Engineer: The target is the bacterial small ribosomal subunit protein bS6. Its site mixes nonpolar and aromatic side chains with many lysines and arginines, so a binder has to cover greasy surface while accommodating charge.

The target sequence is: MRYYETMMILKSSLDHEGTEGVITNFKGLIQKLGGKVIDEERWGRRKLAYPIKHQESGIYAILYFTGEGDLVKELDRVMKITDEVTRYRIVKRDDLLKKSLMRGE

The starting binder is: SLDNPLEFYVKNLDTGIDNYAFPEDEDADSLEIELYPGRFEIWPVKEGVPINGVAVEVPASVRSRTFRLEPVDDRPRVEEIPPQ

What are the answers based on?

Analyst: Every structure and outcome here is computed rather than measured, with each effect judged by how a predicted interface scores. Each edit is compared with the working design, the best one so far.

Engineer: What does L2E do, in the binder's opening loop?

Analyst: The predicted effect is negative. Leu2 rests against the target's Val72, Ile90 and Lys92, with a backbone hydrogen bond to Lys92. With glutamate, no reliable binding arrangement emerges, so this version of the binder may depend on that nonpolar contact.

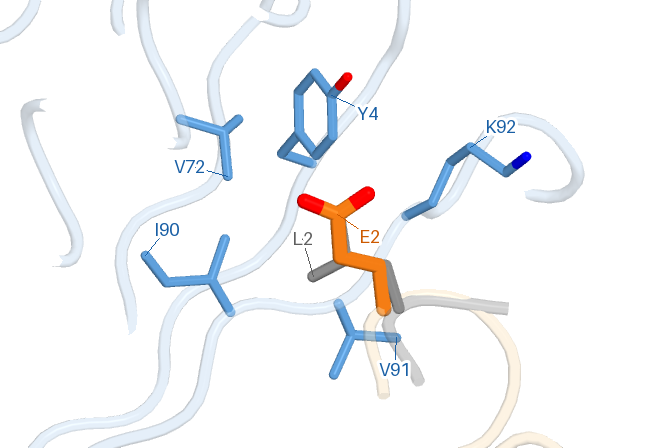
L2E near the target's Val72, Ile90 and Lys92, with the old side chain gray, the new one orange and target residues blue. The close-ups each come from a single predicted structure, whose polar contacts are dashed; the text follows the consensus of the predictions, so the two can differ.

Engineer: And F22Y, in the loop after strand 2?

Analyst: It is inferior by the score. Phe22 lies against the target's Met7, Arg87, Tyr88 and Arg89, and its backbone hydrogen-bonds to Arg87. Tyrosine leaves the placement uncertain, perhaps because its hydroxyl finds no room or partner there.

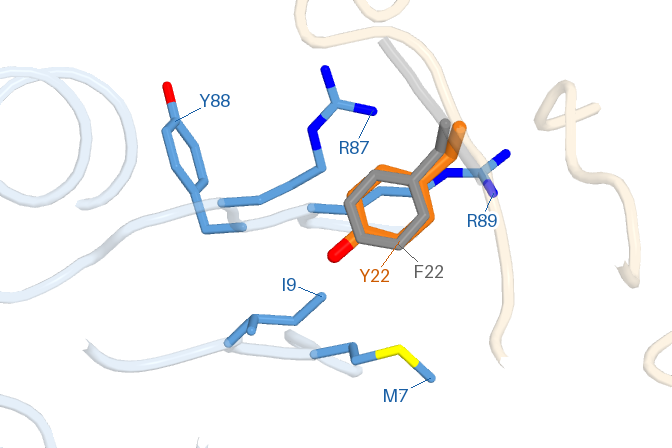
F22Y with the target's Met7, Ile9 and Arg87 to Arg89.

Engineer: What about P5R, in the opening loop?

Analyst: That design is expected to be a weaker binder. Pro5 touches the target's Val91, whereas the arginine version has no dependable docked structure. A flexible, positive side chain probably suits this basic region less than a compact ring does.

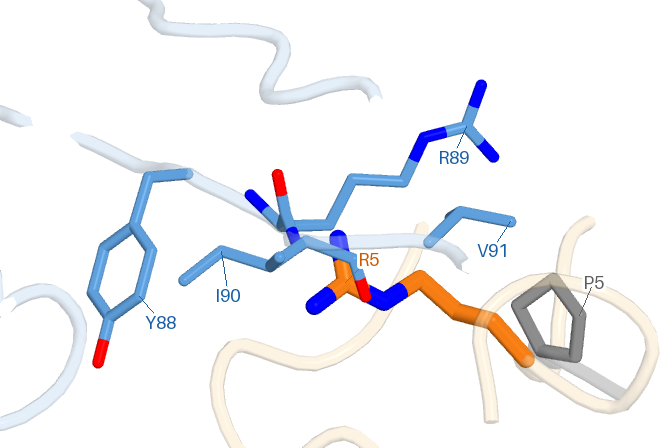
P5R laid onto the earlier pose, beside the target's Tyr88 to Val91.

Engineer: How does I17L fare, on strand 2?

Analyst: The score is about level, so isoleucine stays. Ile17 contacts the target's Lys47, Leu48 and Ala49, while leucine reaches only Lys47. The binder's Asn19 also loses its hydrogen bond to Lys47, but its Leu35 gains contact with the target's Tyr50, which may compensate.

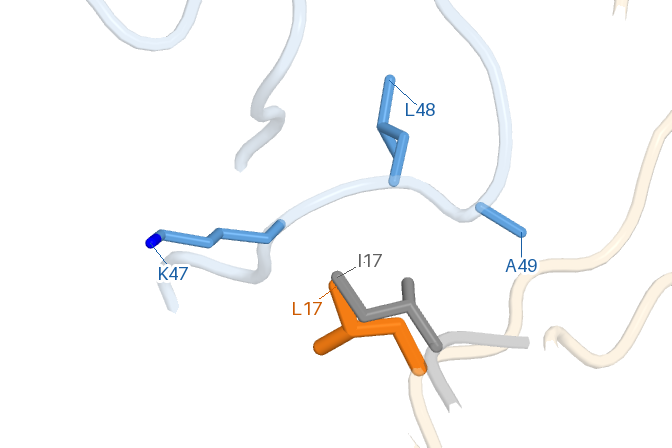
I17L beside the target's Lys47, Leu48 and Ala49.

Engineer: What happens with N19Y, on the same strand?

Analyst: The predicted effect is strongly negative. Asn19 hydrogen-bonds to the target's Tyr60 and the backbone of Lys47 and Ala49, and nestles against Leu48 and Ala49. Tyrosine gives no trustworthy complex, probably because the ring is too bulky for such close quarters.

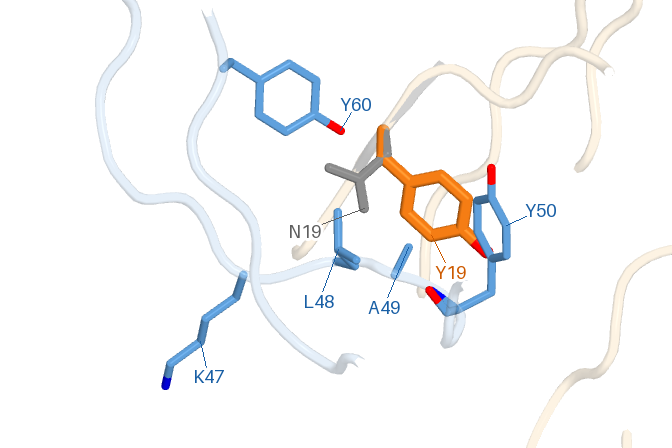
N19Y laid onto the earlier pose, near the target's Lys47 to Tyr50 and Tyr60.

Engineer: And N19S?

Analyst: It is superior by the score and becomes the working design. Of asparagine's hydrogen bonds, serine keeps only the one to the target's Ala49 backbone, and it lies against Ala49 and Tyr50. The binder's Val10 now reaches Ala49 too. A small polar residue may let the surfaces fit more closely.

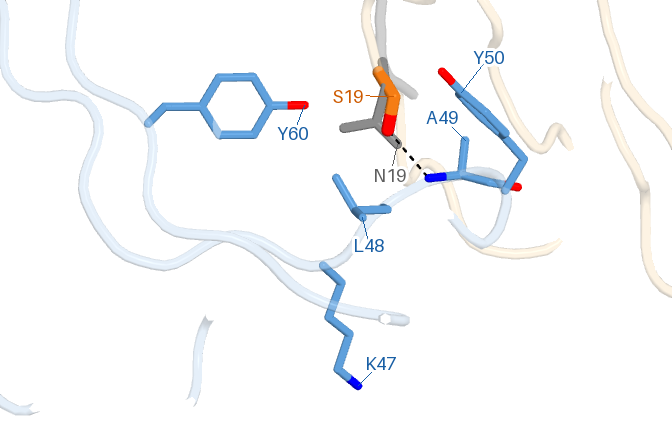
N19S with the target's Lys47 to Tyr50 and Tyr60.

Engineer: What does Y20P do, one position along?

Analyst: Weaker binding is predicted. Tyr20 leans on the target's Trp43, while proline touches Tyr60 instead. The binder's Asn12 and Leu35 gain contacts, but its Val10 loses the target's Ala49 and its Phe22 loses Ile9. Proline removes both an aromatic ring and a backbone NH, and may distort the strand.

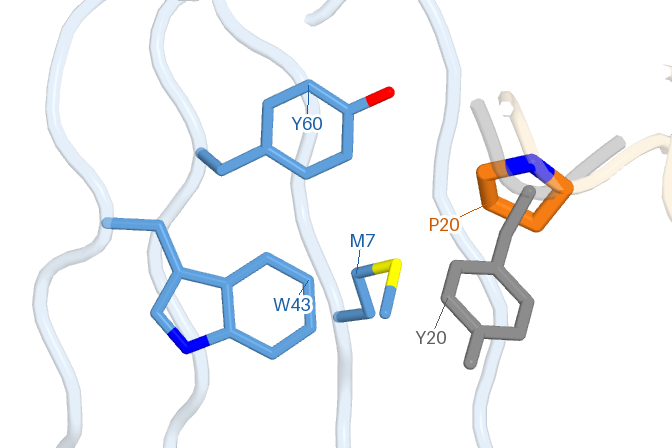
Y20P near the target's Met7, Trp43 and Tyr60.

Engineer: How about I17Y?

Analyst: The predicted effect is neutral, and the edit is not kept. Like leucine, tyrosine retains only the contact with the target's Lys47. The binder's Ser19 stops resting on Ala49, while its Asn12, Tyr20 and Leu35 add contacts. This position seems tolerant of different large side chains.

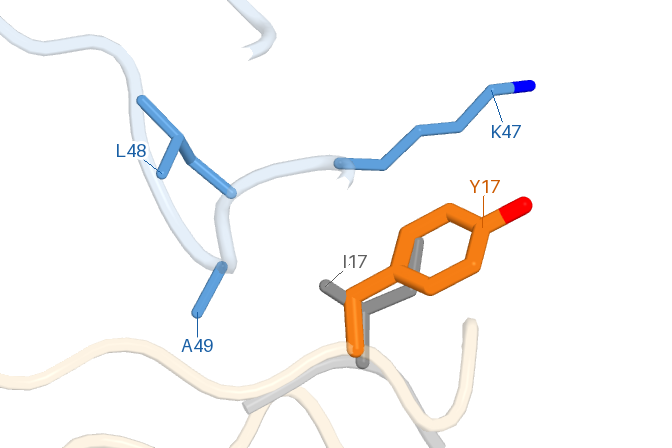
I17Y beside the target's Lys47, Leu48 and Ala49.

Engineer: What follows from E24G, in the loop after strand 2?

Analyst: The design is far inferior by the score. Glu24 forms a salt bridge with the target's Lys53 and lies against Arg87. With glycine the binder has no convincing placement. Lost charge pairing and a looser loop could both contribute.

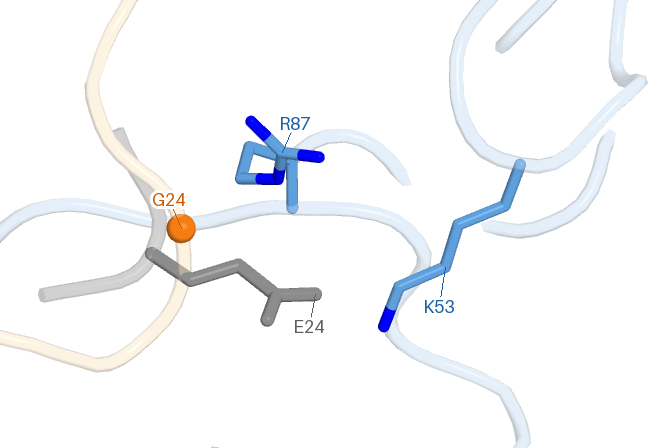
E24G laid onto the earlier pose, with the target's Lys53 and Arg87.

Engineer: And P5K?

Analyst: The predicted effect is negative. Lysine keeps proline's contact with the target's Val91 and adds Arg89, but the binder's Leu2 loses its backbone hydrogen bond to Lys92. As with arginine, added flexibility or positive charge may unsettle the loop.

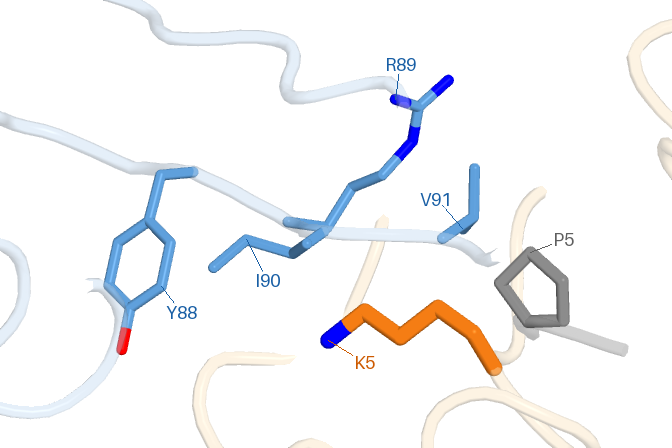
P5K beside the target's Tyr88 to Val91.

Engineer: What does E34W do, on strand 3?

Analyst: It is expected to bind more weakly. Glu34 only grazes the target's Tyr50 and Pro51, and tryptophan merely brushes those and His54. The binder's Tyr36 gains contact with the target's Glu56, while its Ile17 loses Leu48. The large ring apparently finds little to bury.

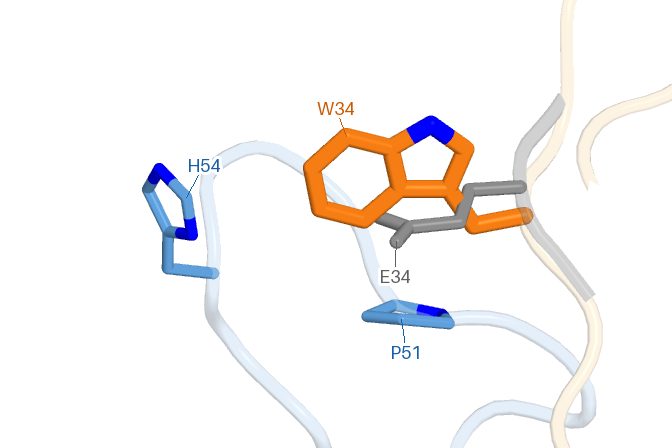
E34W near the target's Pro51 and His54.

Engineer: How does E26Q turn out, in the loop before that strand?

Analyst: The predicted effect is positive, and the edit is carried forward. Glu26 sits close to the target's Asp76, another negative charge. Glutamine is similar in size but neutral, and settles against the target's Tyr88 and Arg89. Relief of repulsion is the likely reason.

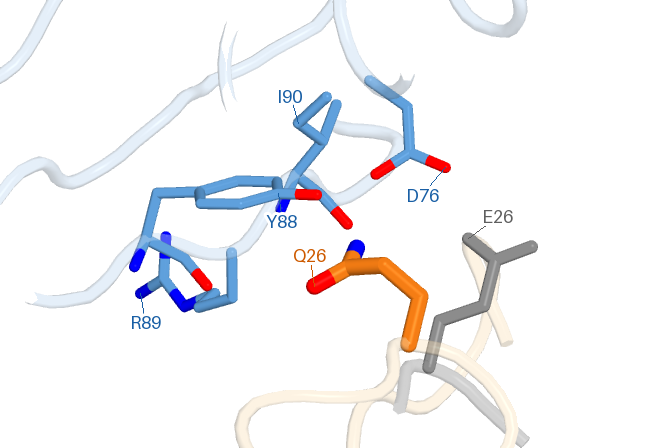
E26Q with the target's Asp76 and Tyr88 to Ile90.

Engineer: And Q26F from there?

Analyst: The score hardly moves, so glutamine stays. Phenylalanine makes no lasting target contact. The binder's Glu24 gains a salt bridge to the target's Arg87, while its Asp18 loses one to Arg46, among other shifts. This suggests that shedding the charge matters more than glutamine's own contacts.

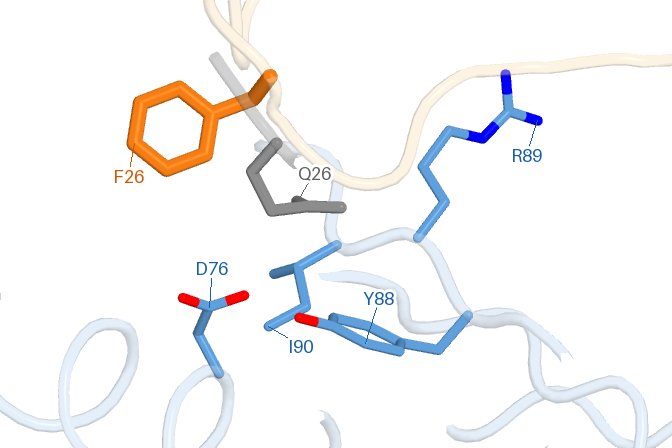
Q26F with the target's Asp76 and Tyr88 to Ile90.

Engineer: What about P44V, on strand 4?

Analyst: It is expected to be a stronger binder and joins the working design. Neither proline nor valine holds a contact with the target, and the binder's Gln26 loses its contact with Arg89, so the contacts do not explain the gain. Valine generally suits strands better, which might help the fold.

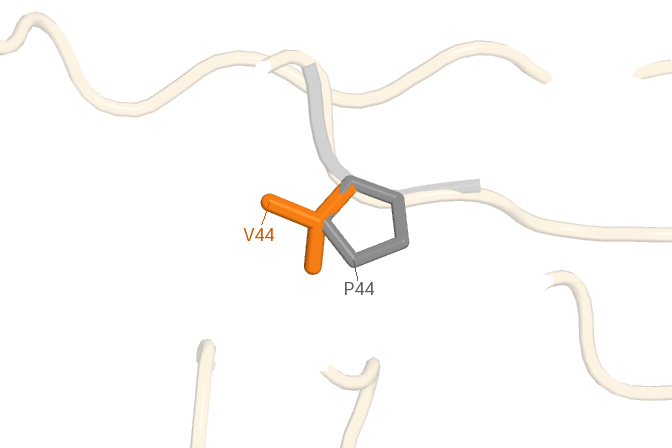
P44V, with no target residue close enough to be drawn.

Engineer: How does L35F fare, on strand 3?

Analyst: It is about equal by the score, and leucine stays. Leu35 skims the target's Ala49 and Tyr50, whereas phenylalanine rests properly on Tyr50, and the binder's Gln26 gains contacts too. However, its Val10 and Ser19 stop leaning on Ala49, and its Tyr36 loses a hydrogen bond to the target's Glu56. These changes may cancel.

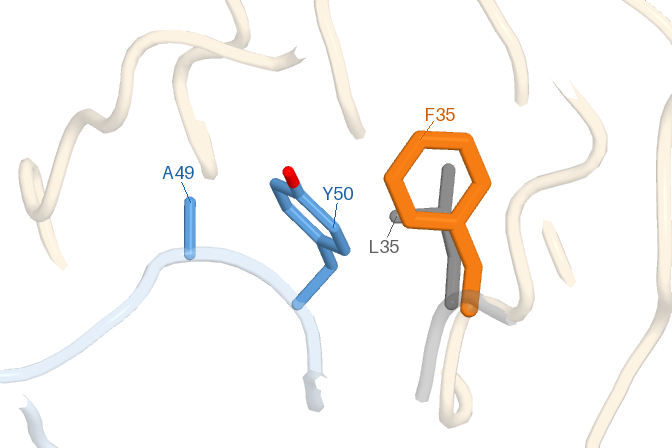
L35F beside the target's Ala49 and Tyr50.

Engineer: What does L2E do in the present working design?

Analyst: Here the predicted effect is positive, and the edit is kept. Glutamate gives up leucine's nonpolar contacts but retains a backbone hydrogen bond to the target's Lys92. The binder's Asn4 now lies against Val91 and Lys92 and hydrogen-bonds to the Lys92 backbone. The same edit scored lower before N19S, E26Q and P44V. They may make leucine dispensable, though none can be singled out.

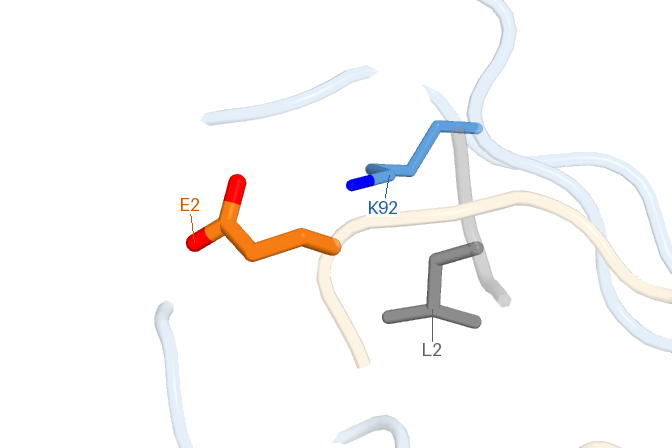
L2E beside the target's Lys92, with the old binder laid onto the new pose.

Engineer: And F22S?

Analyst: Much weaker binding is predicted. Phe22 by now contacts the target's Met7, Ile9, Arg87, Tyr88 and Arg89, and serine leaves no credible complex. Taken with the tyrosine result, this suggests that the spot needs a large, fully nonpolar side chain.

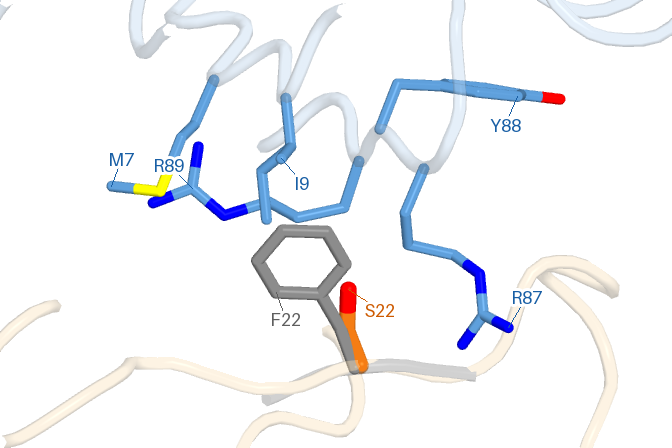
F22S laid onto the earlier pose, with the target's Met7, Ile9 and Arg87 to Arg89.

Engineer: What about P23E, next door?

Analyst: The predicted effect is sharply negative. Pro23 has only glancing contact with the target's Arg87 and Tyr88, yet glutamate leaves the docking unresolved. Direct contacts explain little, but proline may hold the loop so that the binder's Phe22 and Glu24 meet their partners.

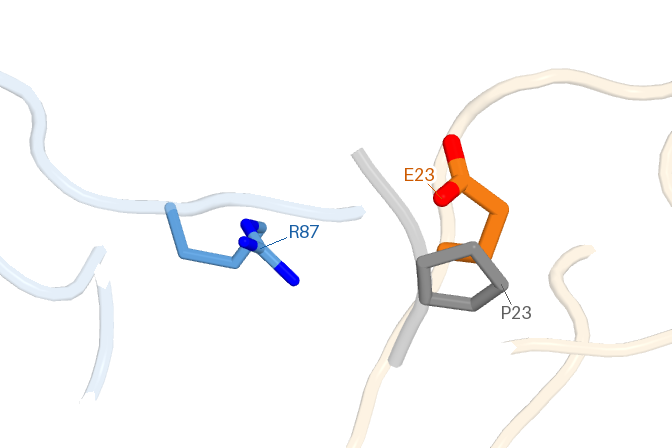
P23E laid onto the earlier pose, beside the target's Arg87.

Engineer: Which design is best overall?

Analyst: The one carrying N19S, E26Q, P44V and L2E. It is far superior to the start by the score, and its interface is predicted with confidence.

Its sequence is: SEDNPLEFYVKNLDTGIDSYAFPEDQDADSLEIELYPGRFEIWVVKEGVPINGVAVEVPASVRSRTFRLEPVDDRPRVEEIPPQ

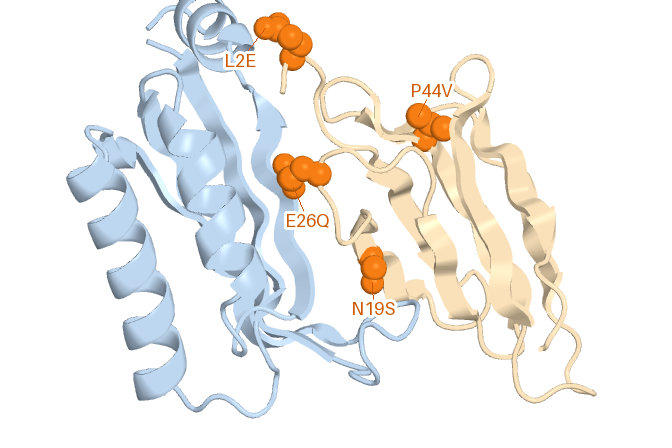
The final complex, with the target pale blue, the binder pale orange and the side chains that differ from the start as orange spheres.

Engineer: So what does this target want from a binder?

Analyst: The predictions favor phenylalanine at binder position 22, against the target's Met7, Ile9 and Arg87 to Arg89, followed by a rigid Pro23 and an acidic Glu24 paired with the target's Lys53. Along strand 2, they favor a small polar residue at 19, hydrogen-bonded to the target's Ala49 backbone, and an aromatic at 20 against Trp43.

The binder's Glu7, Asp18 and Asp25 also pair with the target's Arg89, Arg46 and Lys80, though no edit tests them. Position 26, near the target's Asp76, does better uncharged. The opening loop prefers proline at 5 and backbone hydrogen bonds to the target's Lys92, with glutamate at 2 favored only alongside the other kept edits. Positions 17 and 35 allow some variety, and away from the interface valine is preferred to proline at 44.

The predictions argue against a hydroxyl at 22, a bulky ring at 19 or 34, proline at 20, a positive charge at 5, and loosening the loop at 23 and 24.